# A minibinder against a bacterial oxidoreductase

The target was an oxidoreductase from Pseudomonadota, possibly a single domain of it: MSTDPTQDKKLALITGASRGLGAALAEALAADGYHIMAVARTSGALEELDDRVQALGGTASLGPLDVSDPDQMAHLAGSLGARWGGVDLWAHCAIHAAPLSPTAHIDAKELATSTAVNLTATAQLIGLIEPLLLARKGTALFFDDDRAGQKFFGIYGATKAAQMALVRSWQAETTKLGPRVVIAQPAPMATALRGRFFPGEDRDKLADRHAEARRILDAL

The starting design was an 85-residue minibinder: MITIEDLIKEGIKLVKKEKKKIKEWFDDDDDPDLTGYIIKEYEDEDAEYHLFAEIKKKSADIKVYSYTEDSKKLHKKEVPLKDLL

Predicted starting complex, target first:
């Protein structure tokens, strides 16, 4: 059996890797010599990301997986441990950006989906990935988007605030022992998420997502 | 006085005004469930209104939430996107 050369590289797990900041982070980390474990639901978009990573001289493994599926995530965590022995960086970019509505008109199905993706999945992944980060003295990286209390952002604002509250509790628990937990605040970028909330906005005035990815990684 | 019919026409106008930016945004993402929102708020002496233009790949829902002293109502009209863009 030949030695897998990706096992000599640092490993970056990117959940939500197929577009936006997640894709930009994957490309930047690949250029820095990381092997990328790229997780997202859309296999076509992951394959396009893999093409761009290869064009940079990097390597990626593709996980067309649903972060809200606990069995898929448990299997992923086991595979990461078995194949690479741990994770050097986990960037959690996966989110569900629920429809905007007045709070009194919130759709129960959208609330359930957003809770499952933004809160429940985050909690499970913390438990699954923490041992992998400990094995490498690694870093977990999360991204705040403060919409709590803003009109019409009831679902997104509430579930992102809940996610960040959960992550901050973990961060407080790991200051002396445990993996490093970092929360970044990206500038507004021309992403699908931004277009969802502000489709009439002038995209030329938004930050470049690749420049933002580099800024955030350099600040680590 | 603001009428619901006027606000629905305004919602259609807002989508048409931004059609180039909306198409650029849709062209950047292949998600079939991609939805975007243009939101405006209006008021007169008697009521407040929230106008939502909920834009999808094949249609837009123009929604007007109206709030008076006595009531809260939703009015909506679906328009095929081909008629807007």

The site had two main parts. Target residues 190 to 206, a stretch of helix and loop, faced the binder's first helix and the start of its first strand. A patch of target loops, including L100, P102, H105, K151 and F152, faced the binder's sheet. Off to one side, target R19 met an acidic binder loop.

All structures and all changes in binding described here came from computation, not experiment. Each mutant was built on the best design so far, called the reference, and compared with it.

## The first strand

The first mutant combined T35->A, G36->T and I39->V. Binder T35 had grazed target R196, G36 had lain loosely beside target G195, R196 and P199, and I39 had rested on target L100 and F152. Predicted binding was essentially unchanged, and the starting design remained the reference. A35 and T36 formed hydrogen bonds with this target segment, while V39 kept the isoleucine's partners. New hydrogen bonds may bring little when the groups involved must first give up water.

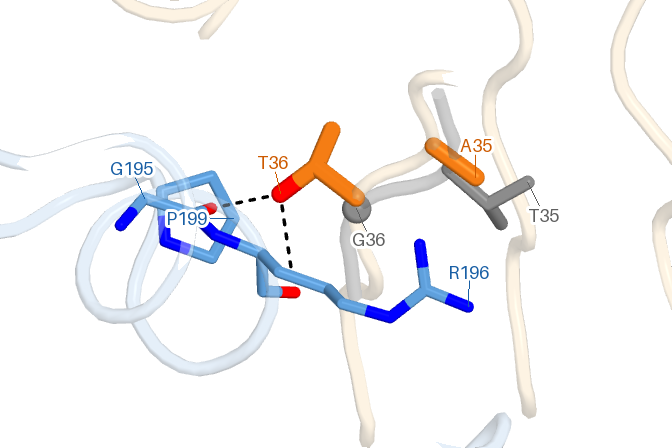
G36->T and T35->A are shown near target G195, R196 and P199, with old side chains in gray, new ones in orange and target residues in blue. Throughout, dashed lines are the polar contacts of just the one model drawn; the text counts only contacts that most of the models share.

I39->L changed only the branching of the side chain lying against target L100 and F152. The mutant was a poorer predicted binder and was dropped. It gave no reliable bound structure, so its contacts could not be read. Isoleucine and valine both branch at the beta carbon and suit strands, which may explain why valine had been tolerated and leucine was not.

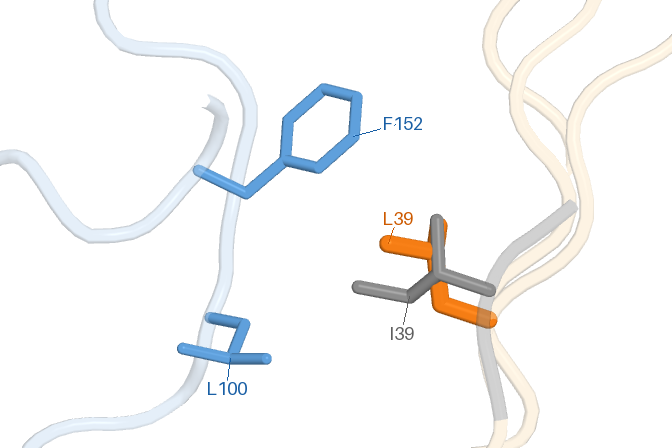
I39->L is shown with target L100 and F152.

## The first helix

E18->Y replaced a binder glutamate that leaned on target G200. The result was a large predicted gain, and this mutant became the reference. Y18 lay against the same glycine, while binder I38 picked up target P199 and binder D31 lost its salt bridge to target R19. Glycine leaves the backbone exposed, and a flat ring probably covered it better than a carboxylate, especially with the acidic target E201 and D202 next along the chain.

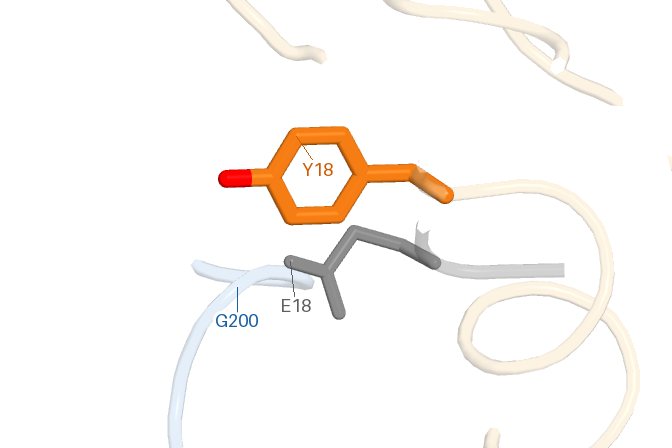
E18->Y is shown with target G200.

D28->E lengthened an aspartate that had no lasting target contact in this reference. The mutant ranked about level and was not kept. E28 formed a salt bridge with target R203, as D28 had in the starting design, but such flexible surface pairs compete with water and may add little.

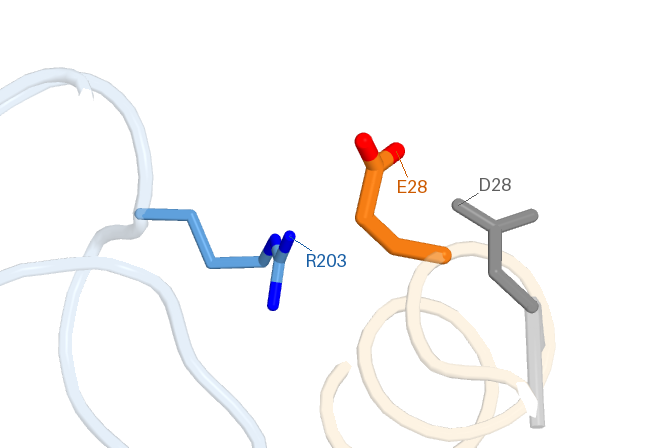
D28->E is shown with target R203.

## The face of the sheet

Binder F52 spanned target L100, S101, P102 and F152 before the replacement F52->I. This change was predicted to impair binding, so phenylalanine stayed. I52 still reached P102 and F152 but lost L100 and S101. Although equally nonpolar, isoleucine apparently lacked the breadth to cover the patch.

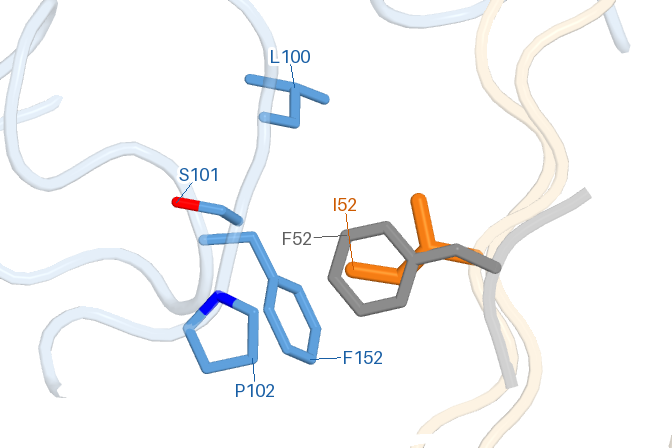
F52->I is shown with target L100, S101, P102 and F152.

The next mutant carried F26->Y, H50->Y and Y65->H. In the reference, F26 touched target A192 and G195, H50 touched target F152, and Y65 lay against target P102 and H105. The combination ranked lower and was discarded. Y50 added P102, and H65 kept its neighbors while hydrogen-bonding to H105, but Y26 no longer held the target. Losing that nonpolar contact may have outweighed the additions, although no single replacement could be blamed.

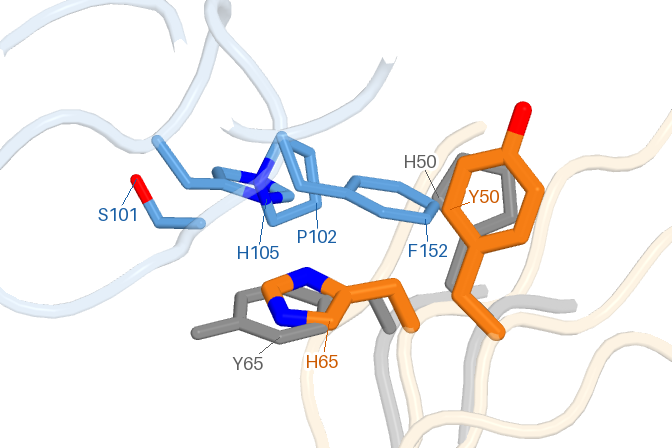
Y65->H and H50->Y are shown with target S101, P102, H105 and F152.

## Around target G195 and P199

W25->L altered a binder tryptophan nestled among target A190, T191, R194, G195, P199, R203 and L206, with a hydrogen bond to the P199 backbone. A large predicted loss followed, and the reference stood. L25 retained only G195 and R203. Leucine was probably too small for this hollow, and its side chain cannot donate a hydrogen bond as the indole NH does.

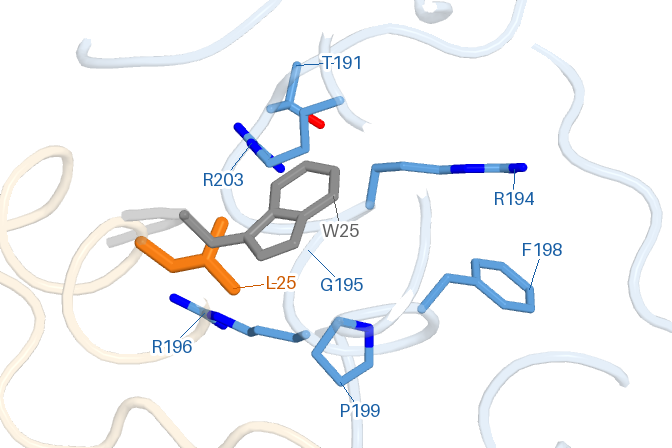
W25->L is shown with target T191, R194, G195, R196, F198, P199 and R203.

G36->Q put a side chain where glycine had only brushed target G195, R196 and P199. This mutant was a better predicted binder and took over as the reference. Q36 settled against P199; elsewhere, binder K21 reached target E201, and binder D30 met target R19 and G20. The long glutamine may have filled spare room beside the proline. Threonine had also touched P199 without a net benefit, though in the company of other replacements, so that contact alone might not explain the result.

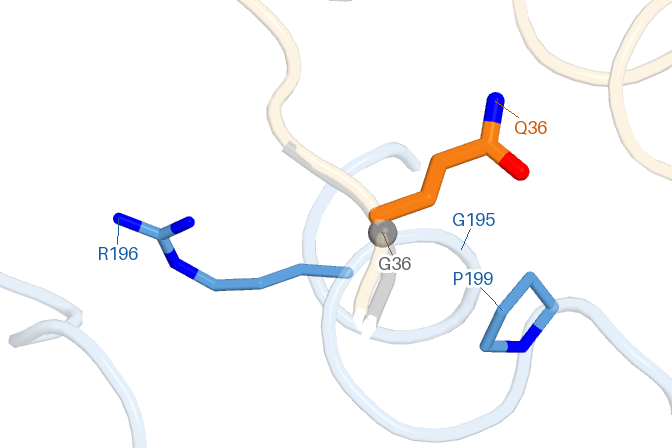
G36->Q is shown with target G195, R196 and P199.

W25->Y put a different aromatic in the hollow where tryptophan reached from target A190 to L206 and bonded to the P199 backbone. It was far inferior by the score and was set aside. Y25 touched target T191, G195 and R203 and hydrogen-bonded to R203, but lost the rest, including P199. As with leucine, the size and hydrogen-bonding geometry of the indole seemed to be what was missing.

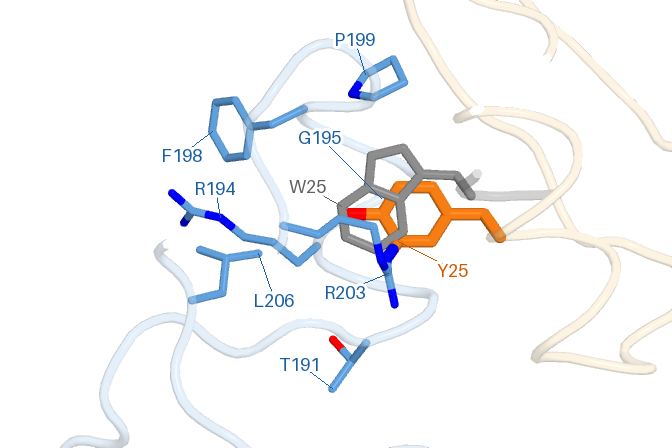
W25->Y is shown with target T191, R194, G195, F198, P199, R203 and L206.

## The middle and margins of the interface

Y37->L, Y65->F and Y67->I were made together. Binder Y37 had lain against target P99, L100 and R196, sharing a backbone hydrogen bond with R196. Y65 had covered target P102 and H105, which Y67 only skimmed. The mutant ranked far lower and was not carried forward. The binder shifted on the target: L37 made only glancing contacts, F65 traded H105 for target F152, I67 made no stable contact, and binder K21 left target G200. Y37 had linked the two parts of the site, making its removal a plausible cause, but it was never replaced alone.

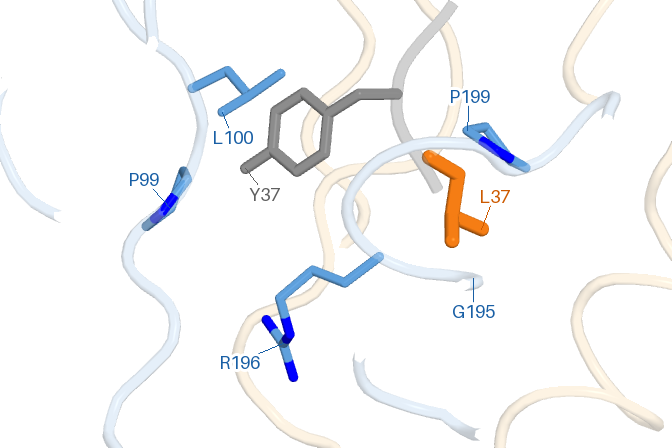
Y37->L is shown with target P99, L100, G195, R196 and P199.

K21->N shortened a binder lysine that touched target G200 and E201 and hydrogen-bonded to the G200 backbone. Predicted binding hardly moved, and lysine was retained. N21 bonded to the backbone of target P199, G200 and E201, suggesting that a neutral polar group could serve this exposed loop about as well as a charged one.

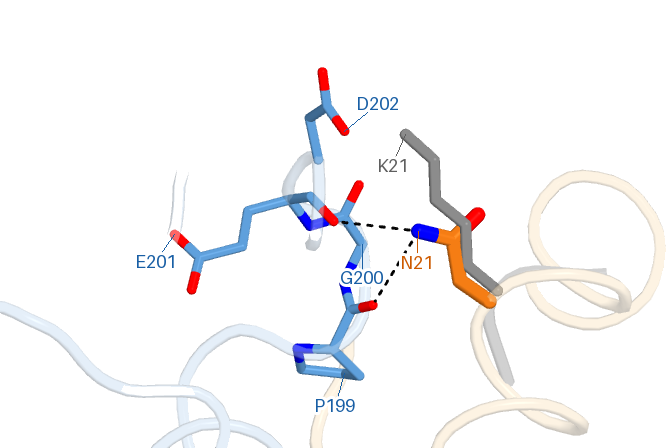
K21->N is shown with target P199, G200, E201 and D202.

L74->N, in the binder's fourth strand, replaced a leucine that only just reached target H105. This was predicted to impair binding severely, and the reference was unchanged. N74 was just as marginal at the interface, so the contacts did not explain the loss. Asparagine is a poor strand former and may have weakened the sheet.

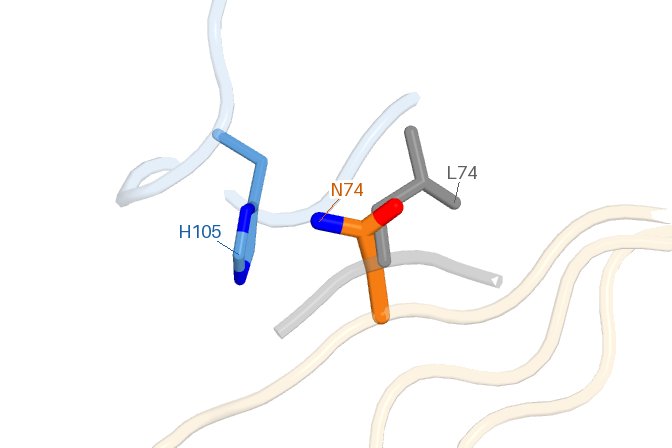
L74->N is shown with target H105.

## The helix, the loop and the sheet

Another mutant brought together K13->E, L34->Y and H50->F. Binder K13 had no persistent target contact, L34 rested on target A192 and R196, and H50 on target F152. The set was superior by the score, and all three replacements entered the reference. E13 stayed clear of the target. Y34 kept the leucine's contacts and added hydrogen bonds to the backbone of both residues, while F50 extended to target P102. Binder Y67 also gained a hydrogen bond to target H105, although binder D30 came near the like-charged target E48. Either new ring could have helped, but neither was tested alone, and Y50 had made the same contacts as F50 in a lower-ranking mutant.

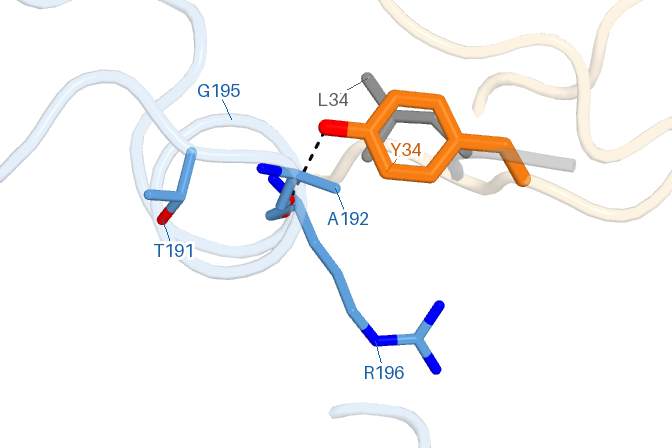
L34->Y is shown with target T191, A192, G195 and R196.

W25->Y was then tried in this background, where tryptophan still filled its hollow and bonded to the target P199 backbone. The predicted loss was again large, and W25 stayed. Y25 reached only target T191, G195 and R203, this time without a hydrogen bond. The need for the larger ring appeared to hold despite the changes nearby.

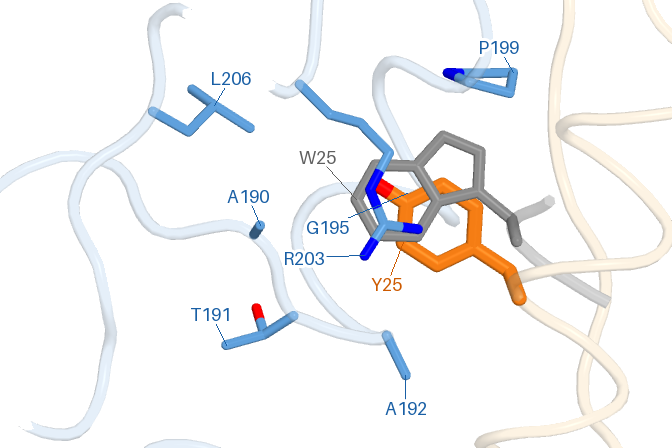
W25->Y is shown with target A190, T191, A192, G195, P199, R203 and L206.

## The second and third strands and the C-terminus

F52->Q, A53->I and Y67->K formed the next mutant. Binder F52 had covered target L100, S101, P102 and F152, A53 had no regular target partner, and Y67 had both leaned on and hydrogen-bonded to target H105. It was a much poorer predicted binder and was dropped. Q52 made only a hydrogen bond to the L100 backbone, and neither I53 nor K67 engaged the target. Uncovering the nonpolar patch probably contributed, in line with F52->I, but the other replacements may have shared the cost.

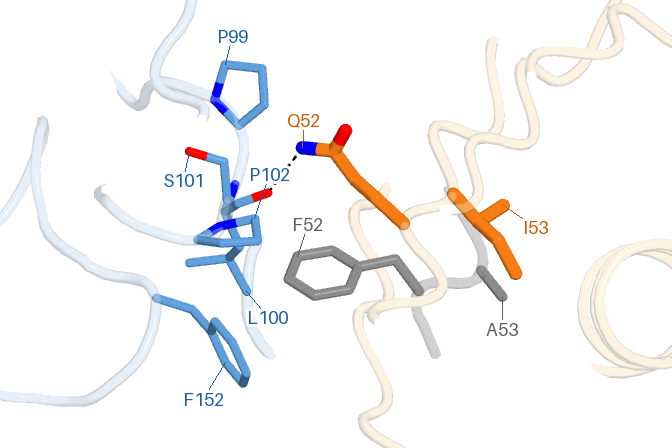
F52->Q and A53->I are shown with target P99, L100, S101, P102 and F152.

E54->K reversed the charge of a binder residue in faint contact with target L100. The mutant ranked much lower, so glutamate remained. K54 merely grazed target P99, while binder W25 lost target T191 and binder D29 lost its salt bridge to target R19. The contacts at position 54 offered no explanation; the positive charge may have disturbed the binder's own electrostatics or its approach to a site rich in arginine.

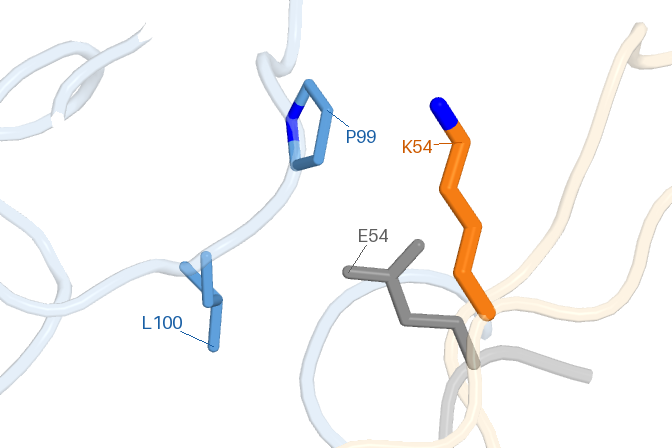
E54->K is shown with target P99 and L100.

L85->I changed the binder's C-terminal residue, which made no sustained contact with the target. There was no appreciable predicted change, and leucine was kept. I85 also stayed off the target, as expected for a conservative swap away from the site.

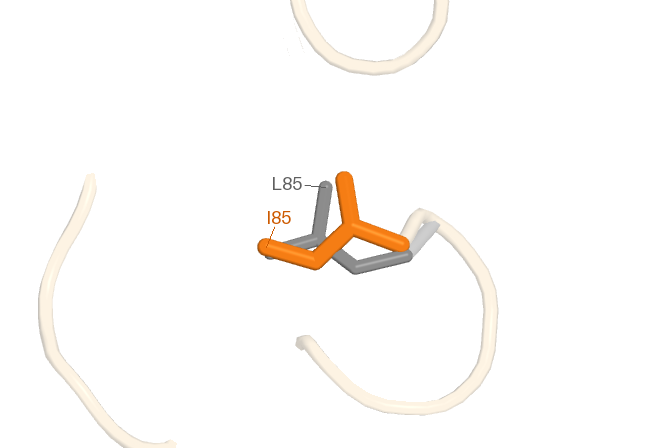
L85->I is shown, with no target residue close enough to be drawn.

## What the target wants from a binder

The best design carried K13->E, E18->Y, L34->Y, G36->Q and H50->F. It ranked far higher than the starting design, and its interface was predicted with confidence.

Its sequence was: MITIEDLIKEGIELVKKYKKKIKEWFDDDDDPDYTQYIIKEYEDEDAEYFLFAEIKKKSADIKVYSYTEDSKKLHKKEVPLKDLL

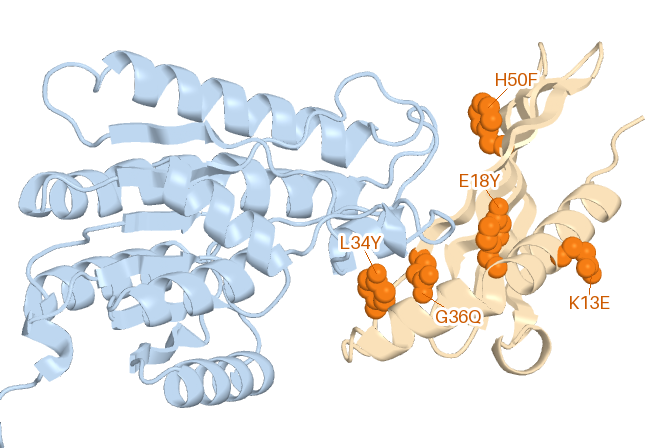
The whole final complex is shown with the target in pale blue, the binder in pale orange and the side chains that differ from the start as orange spheres.

Along target residues 190 to 206, the predictions favored broad rings laid against exposed backbone. Binder position 25 needed tryptophan to fill the hollow by target G195 and bond to the P199 backbone. Tyrosine was favored at binder position 18, over target G200, and glutamine at 36, beside target P199. Position 21 accepted either lysine or asparagine as a hydrogen-bond donor.

On the patch around target L100, P102 and F152, the predictions favored phenylalanine at binder position 52 and a beta-branched nonpolar residue at 39. The best design also used Y34 and Y37 against target R196, F50 against target F152, and Y65 and Y67 near target H105, though the evidence for these came from combined replacements.

The predictions argued against shrinking the ring at binder position 25 or replacing the one at 52, and against leucine at 39, lysine at 54 and asparagine at 74, even though the last two positions hardly met the target. Extra surface salt bridges and hydrogen bonds were no dependable route to better predicted binding, especially when they came at the expense of close nonpolar contact.